# Designing a Minibinder for an ArsR Family Regulator

The target was an ArsR family transcriptional regulator from Thiomicrospira, and the starting design was a helical minibinder of 90 residues.

Target sequence: MTNFWHSLPLDQLAAHGKVISDPVRLRLLTLLASQPSLCVCELVSATALGQSLISRHLAYLKRHGWVDAQRQGAWMHYQLITPLPLPIEPWLQAWQTHPDFVADFARLSAPTC

Starting design: PTREEIIDEFFLDGALTAGSETAHREGSPELGELAAELFLAVRRGTAEEYIERKARDGELRRRLEEILEEARRDVAAFLEFAEDVADEEQ

This is the structural model for those sequences.
Amino acid sequence: MTNFWHSLPLDQLAAHGKVISDPVRLRLLTLLASQPSLCVCELVSATALGQSLISRHLAYLKRHGWVDAQRQGAWMHYQLITPLPLPIEPWLQAWQTHPDFVADFARLSAPTC
Amino acid sequence: PTREEIIDEFFLDGALTAGSETAHREGSPELGELAAELFLAVRRGTAEEYIERKARDGELRRRLEEILEEARRDVAAFLEFAEDVADEEQ
């Protein structure tokens, strides 16, 4: 697969920049980078935010090609799309120990979905 | 895609995530599926008819009515968000 971000028009690159300009979406992306997949309940628990807010941001990420969703029974699981629309994987790895993100990881429970 | 198609796609996603969280919180895949369908029924204005059709006993009716109260607030917020995204793509 070719690296499609090399051929994106400038307005599409800017739209992807908007995706990562929101703290909730950065937290979701950083959490998702730490695991092969996470279910909605794990993301809600880890962020300590309301389910409705998480749902809207996940839909936004999915719409813009940052995450995929899969149903497993009644549960929805999310994973990052590889490669990401912008090449920020090193940042998502580094942010896992950043003070503003570390509380989310402390709340991340063992997957049971 | 039309503006309405974009909004509808968002509502399908929202229904599935609402159902997933309900299934986990309640320990009930069945309630999760009902919650997802109720989310969409609120969007369509048919939620009361849906509950009448699905509630087999008073306990299930009570739980669906509780879920309905959540869904009304969530659908309103979700619509506003979905419209903003559709407008961005125009």

All structures and effects on binding described here were computed, and none has been tested by experiment.

The binder sat against the target mainly through its first and fourth helices. On helix 1, Phe10 lay against the target's Ala59, Tyr60 and Arg63, while Glu9 and Asp13 formed salt bridges with the target's Arg63 and Lys62. Further along, the binder's Thr17 hydrogen-bonded to the target's Ser55, and its Ser20 to the backbone of the target's Met76. Helix 4 laid Asp74, Phe78, Phe81 and Val85 along the target helix that carries Ser52, Arg56 and Tyr60.

Each round edited the binder and was compared with the running best, initially the starting design.

## Round 1: Glu21Tyr

The sequence containing Glu21Tyr was predicted to bind the target more tightly. On binder helix 1, the glutamate had rested against the target's Gln51 without forming a salt bridge. Tyrosine kept that contact and also reached the target's Val44, while the binder's His24 gained a contact with the target's Cys113. An aromatic ring can cover a nonpolar side chain such as valine far better than a carboxylate can, which probably explains the gain. The edit was carried forward.

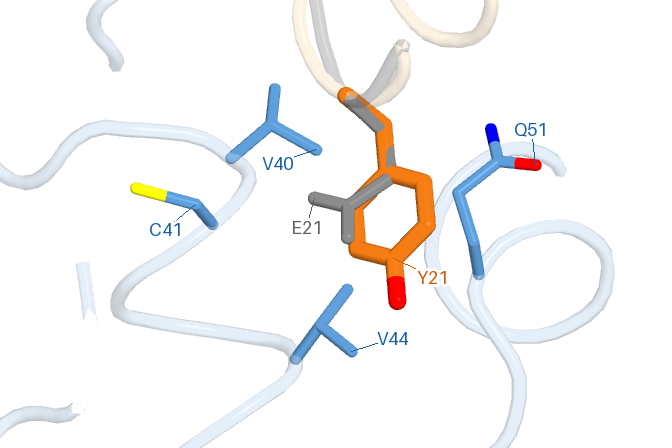
Glu21Tyr beside the target's Val40, Cys41, Val44 and Gln51, with the old side chain in gray, the new one in orange and target residues in blue. Each close-up shows one of several predicted models, with close polar atoms joined by dashes; the text goes by what most predictions agree on, which may be fewer bonds.

## Round 2: Leu16Glu

Leu16Glu seemed, in the model, not to matter for binding. The leucine, on helix 1, had touched the target's Met76. Glutamate preserved this contact and added a salt bridge to the target's Arg71, and the binder's Tyr21 picked up the target's Val40. A charge pair near solvent often only repays the cost of taking water away from both partners, which may have happened here. Leu16 stayed.

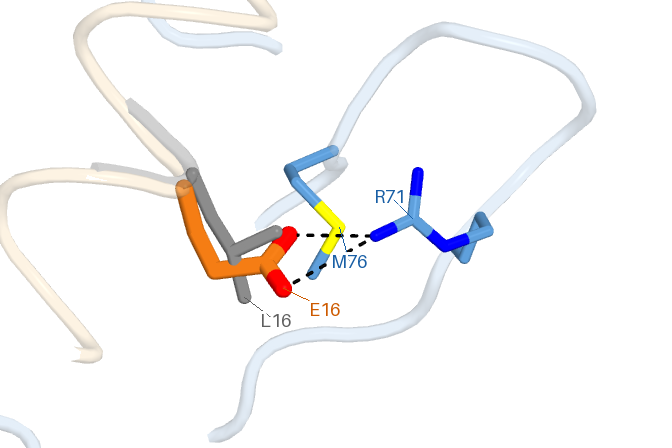
Leu16Glu with the target's Arg71 and Met76.

## Round 3: Phe78Met

Within the binder, the Phe78Met change increased the predicted affinity for the target. This helix 4 phenylalanine had leaned on the target's Ser55 and Arg56, whereas methionine touched only Arg56. Its neighbors gained, however: the binder's Asp74 formed a hydrogen bond to the target's Ser52, and its Ala77 came against the target's Arg56. A slimmer, more flexible side chain may have let the two helices settle together. Met78 joined Tyr21 in the running best.

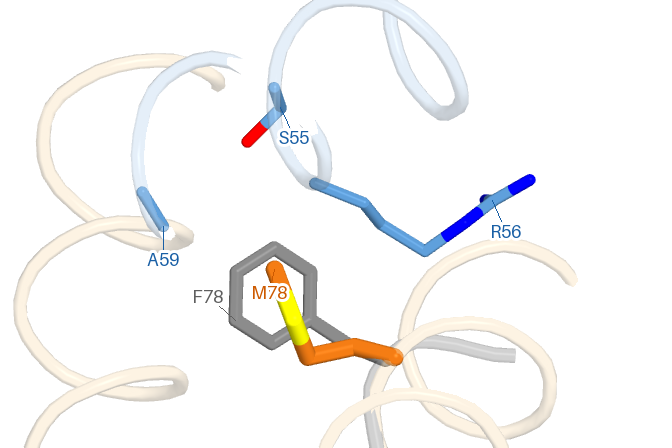
Phe78Met with the target's Ser55, Arg56 and Ala59.

## Round 4: Phe10Trp

With Phe10Trp in place, the target was predicted to be engaged far worse than by the running best. Tryptophan on helix 1 met the same target residues as phenylalanine had: Ala59, Tyr60 and Arg63. Elsewhere, the binder's Asp13 lost touch with the target's Ala59, and its Pro29 with the target's Ala74. These changes hardly account for so large a drop, though the bigger ring may have crowded a closely fitted site. Phe10 was retained.

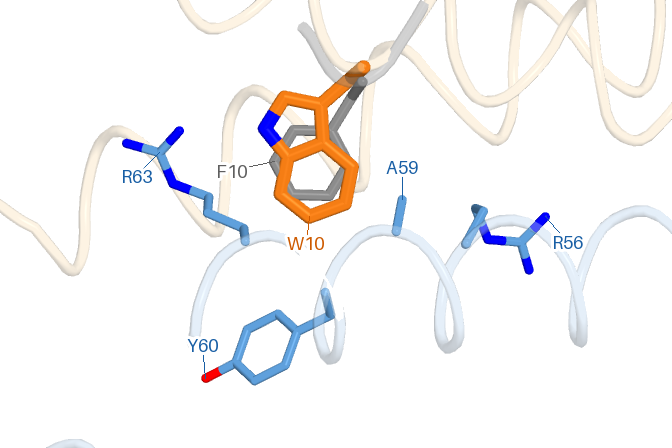
Phe10Trp among the target's Arg56, Ala59, Tyr60 and Arg63.

## Round 5: Asp74Phe and Ala77Ile

With Asp74Phe and Ala77Ile, the modeled association with the target seemed to deteriorate sharply. Both positions lie on helix 4. Phenylalanine still touched the target's Ser52 but could not hydrogen-bond to it as aspartate had, and isoleucine only grazed the target's Arg56, against which alanine had sat. On helix 1, Thr17 traded its hydrogen bond to the target's Ser55 for one to the target's Tyr78.

Bulky hydrophobic groups probably suited this polar patch poorly, but the loss could not be assigned to either edit alone. Neither was kept.

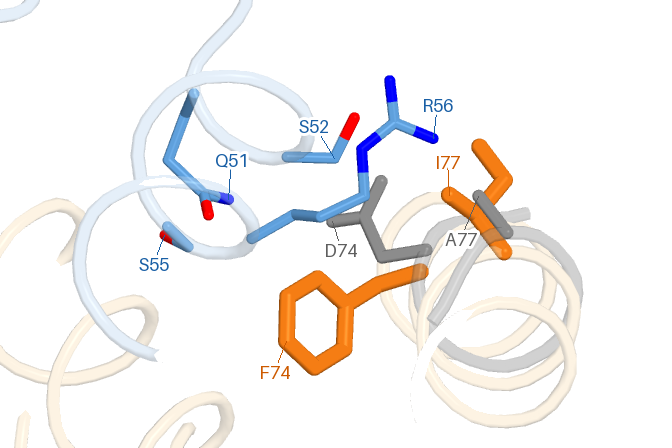
Asp74Phe and Ala77Ile facing the target's Gln51, Ser52, Ser55 and Arg56.

## Round 6: Glu33Leu

The sequence containing Glu33Leu was predicted to bind about as tightly as the running best. From binder helix 2, glutamate had formed a salt bridge with the target's Arg71, which leucine merely brushed. The binder's Pro29 also shifted from the target's Ala74 to Trp75. Removing a charge pair with Arg71 thus mattered as little as adding one had in round 2, suggesting that such pairs contributed little. Glu33 remained.

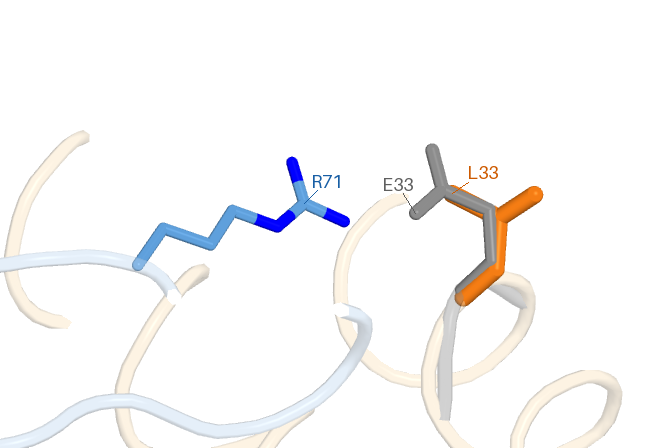
Glu33Leu near the target's Arg71.

## Round 7: Tyr21His and Glu89Tyr

Together, Tyr21His and Glu89Tyr seemed to hurt binding in the model. Histidine on helix 1 still touched the target's Gln51 but no longer reached Val44. At the end of helix 4, tyrosine replaced the glutamate's salt bridge to the target's Arg63 with a hydrogen bond and packing against the same residue. Losing the Val44 contact would fit the lesson of round 1, although the lost charge pair could also have been responsible. Both edits were dropped.

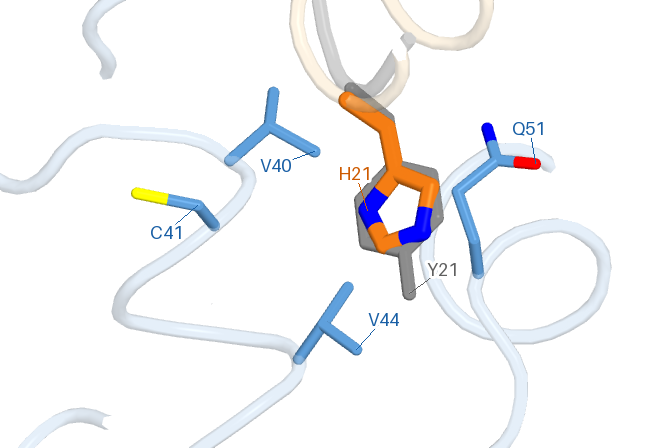
Tyr21His beside the target's Val40, Cys41, Val44 and Gln51.

## Round 8: Phe81His

The Phe81His change did not appreciably alter the binder's computed affinity. On helix 4, phenylalanine had lain against the target's Arg56, His57 and Tyr60. Histidine gave up His57, kept the other contacts and hydrogen-bonded to the backbone of Arg56. The polar ring may have made up in hydrogen bonding what it lost in packing. The running best kept Phe81.

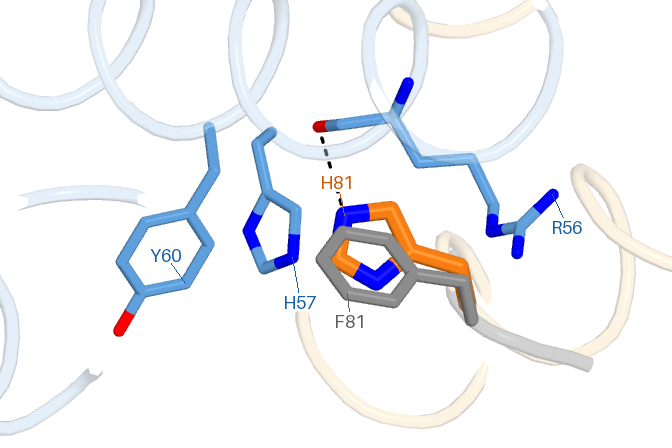
Phe81His with the target's Arg56, His57 and Tyr60.

## Round 9: Gly32Ala

With Gly32Ala in place, the target was predicted to be engaged about as well as by the running best. The glycine, on helix 2, had made no lasting contact with the target. The added methyl group touched the target's loop residue Ala74, and the binder's Ser20 hydrogen-bonded to that residue's backbone, but the binder's Pro29 let go of it. One small contact had apparently replaced another, and the edit was not adopted.

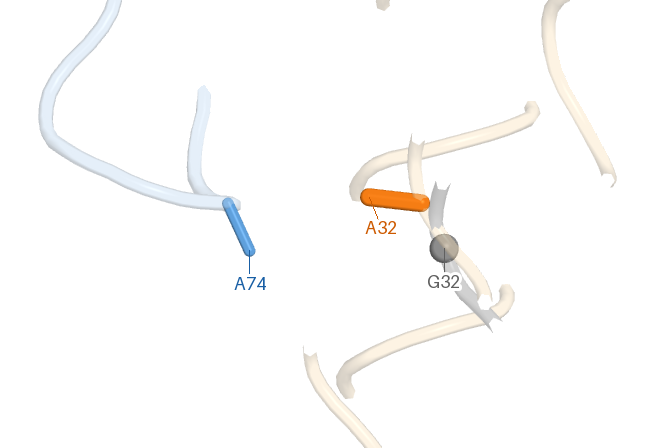
Gly32Ala next to the target's Ala74.

## Round 10: Pro29Thr

With Pro29Thr, the modeled association seemed to hold. Proline and threonine both rested against the target's Ala74 from helix 2. The two are similar in size, and a light contact with a loop probably demanded no particular shape. Pro29 stayed in place.

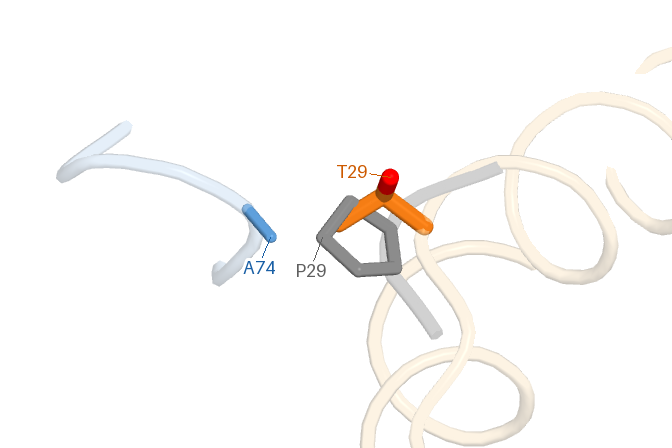
Pro29Thr against the target's Ala74.

## Round 11: Glu88Ala

The sequence containing Glu88Ala was expected to bind with essentially unchanged tightness. Near the end of helix 4, glutamate had formed a salt bridge with the target's Lys18, while alanine made no persistent contact. Far away, the binder's His24 gained a hydrogen bond to the target's Trp75. A charge pair so close to the end of the chain was probably too exposed and mobile to be worth much. The edit was set aside.

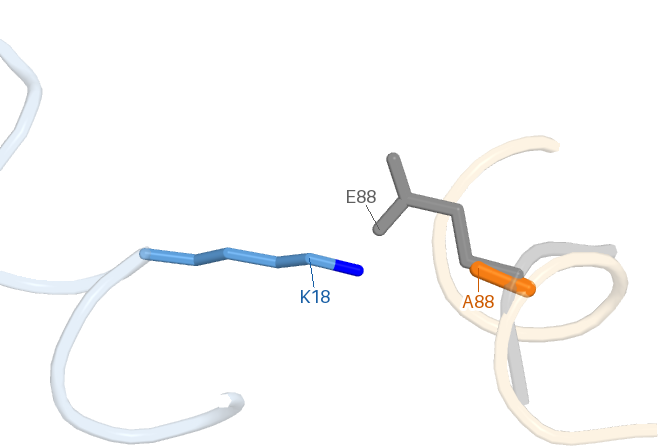
Glu88Ala near the target's Lys18.

## Round 12: Ser20Asp

Ser20Asp seemed to make little difference to predicted binding. On helix 1, serine had touched the target's Trp75 and Met76 and hydrogen-bonded to the Met76 backbone. Aspartate kept the hydrogen bond and the Trp75 contact, lost the packing against Met76 and formed a salt bridge with the target's Arg71. Either short polar side chain could apparently satisfy the target strand, and pairing with Arg71 again brought no net benefit. Ser20 was kept.

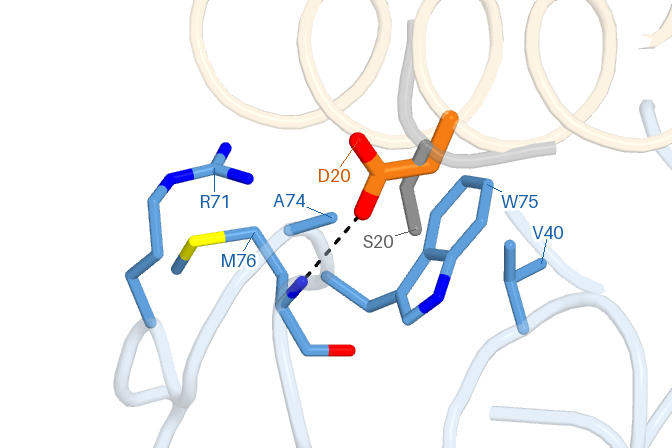
Ser20Asp among the target's Val40, Arg71, Ala74, Trp75 and Met76.

## Round 13: Ala77Glu and Glu88Lys

Within the binder, the paired Ala77Glu and Glu88Lys changes on helix 4 left the predicted affinity about the same. Where alanine had simply touched the target's Arg56, Glu77 formed a salt bridge with it and also hydrogen-bonded to the target's Ser52, a bond that the binder's Asp74 lost. Lys88 gave up the salt bridge to the target's Lys18. Each edit may have been neutral, or their effects may have canceled. Neither was carried forward.

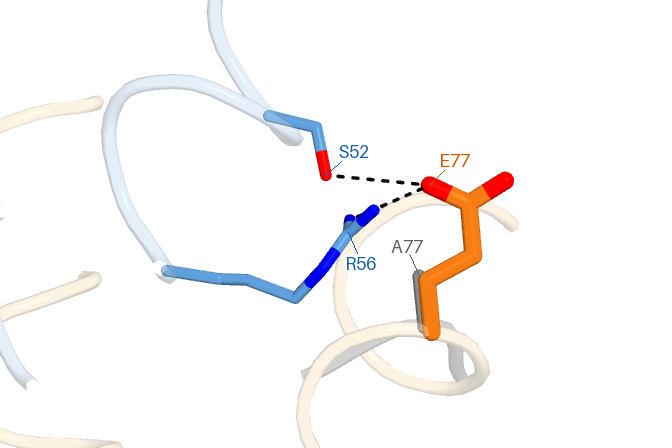
Ala77Glu facing the target's Ser52 and Arg56.

## Round 14: Pro29Phe

With Pro29Phe in place, the modeled binder engaged the target about as well as the running best did. Phenylalanine on helix 2 retained the proline's contact with the target's Ala74 and extended to Trp75, which the binder's His24 now touched too. Since proline, threonine and phenylalanine all fared alike, this position probably lay on a forgiving rim of the interface. The running best was unchanged.

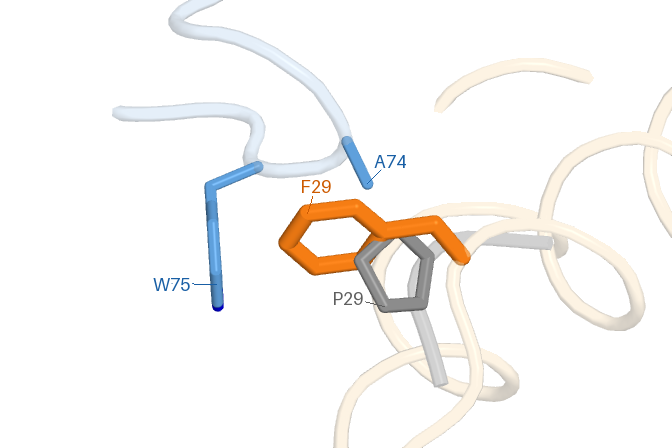
Pro29Phe with the target's Ala74 and Trp75.

## Round 15: Thr17Asn and His24Ser

With Thr17Asn and His24Ser, both on helix 1, the predicted association seemed to improve. Threonine had touched the target's Val40 and Tyr78 and hydrogen-bonded to Ser55. Asparagine kept these interactions, packed against Ser55 and added a hydrogen bond to Tyr78. Histidine had touched the target's Cys41 and Cys113 and bonded to the Thr112 backbone. Serine kept only Cys41 among these and hydrogen-bonded to the target's Trp75. The binder's Tyr21 also gained a contact with Cys41.

An amide can donate and accept hydrogen bonds, which plausibly suited the pair of target hydroxyls, and the smaller serine may have allowed a closer fit. The credit could not be divided, and both edits were carried forward.

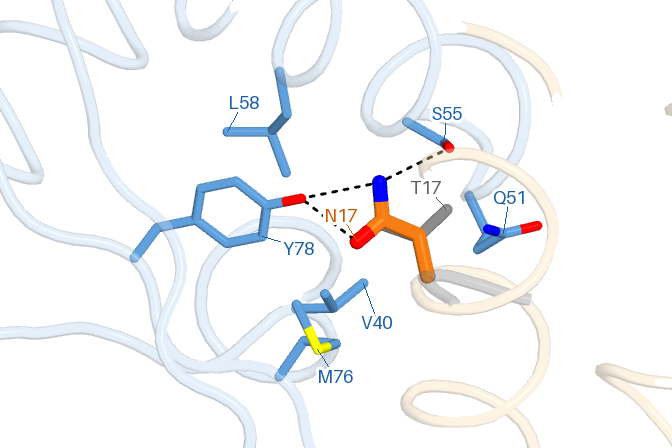
Thr17Asn among the target's Val40, Gln51, Ser55, Leu58, Met76 and Tyr78.

## Round 16: Leu16Arg

The sequence containing Leu16Arg was predicted to bind with about the same tightness. In the running best, this helix 1 leucine touched the target's Arg71 and Met76. Arginine kept the Met76 contact but placed a positive charge near Arg71. Leucine, glutamate and arginine had now all performed similarly, perhaps because each could lay carbon atoms against Met76 while water screened any charge. Leu16 was retained.

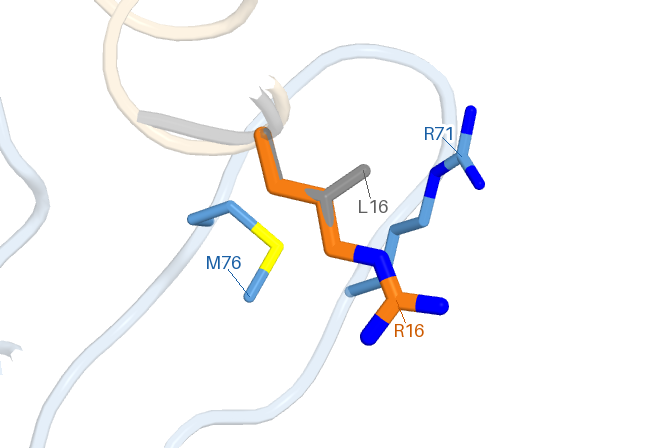
Leu16Arg with the target's Arg71 and Met76.

## The final design

The best design overall came from round 15 and carried Thr17Asn, Glu21Tyr, His24Ser and Phe78Met. It was predicted to bind far better than the starting design, and its interface was modeled with confidence.

Final design: PTREEIIDEFFLDGALNAGSYTASREGSPELGELAAELFLAVRRGTAEEYIERKARDGELRRRLEEILEEARRDVAAMLEFAEDVADEEQ

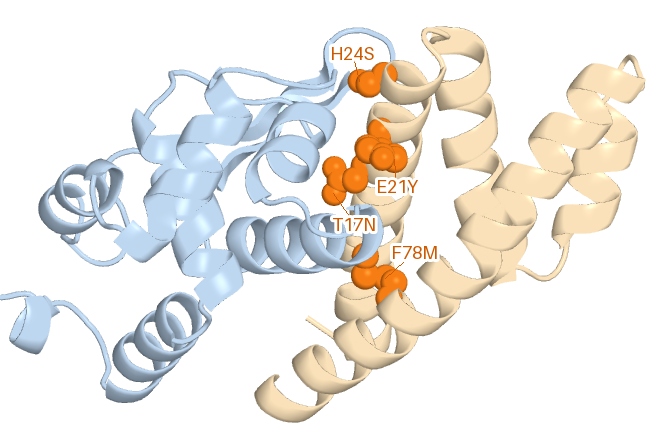
The whole final complex, with the target in pale blue, the binder in pale orange and the side chains that differ from the start as orange spheres.

## What this target wants from a binder

The predictions favored an interface carried by helices 1 and 4. On helix 1, they favored phenylalanine at position 10, against the target's Ala59, Tyr60 and Arg63, and tyrosine at 21, covering the target's Val44. Asparagine at 17, bridging the target's Ser55 and Tyr78, was favored in combination with serine at 24. Position 20 accepted serine or aspartate, both of which bonded to the target's Met76 backbone.

On helix 4, the predictions favored flexible methionine over phenylalanine at 78, beside the target's Arg56, with a polar partner for the target's Ser52 nearby. Position 81 accepted either phenylalanine or histidine against the target's Tyr60.

The changes to avoid were tryptophan at 10, bulky hydrophobic residues at 74 and 77 together, and histidine at 21 combined with tyrosine at 89. Binder positions 16, 29, 32, 33 and 88 tolerated the substitutions tried, and salt bridges to the target's Arg71 or Lys18 made little predicted difference. Overall, the predictions rewarded close fit and well-placed hydrogen bonds more than added contacts at the rim.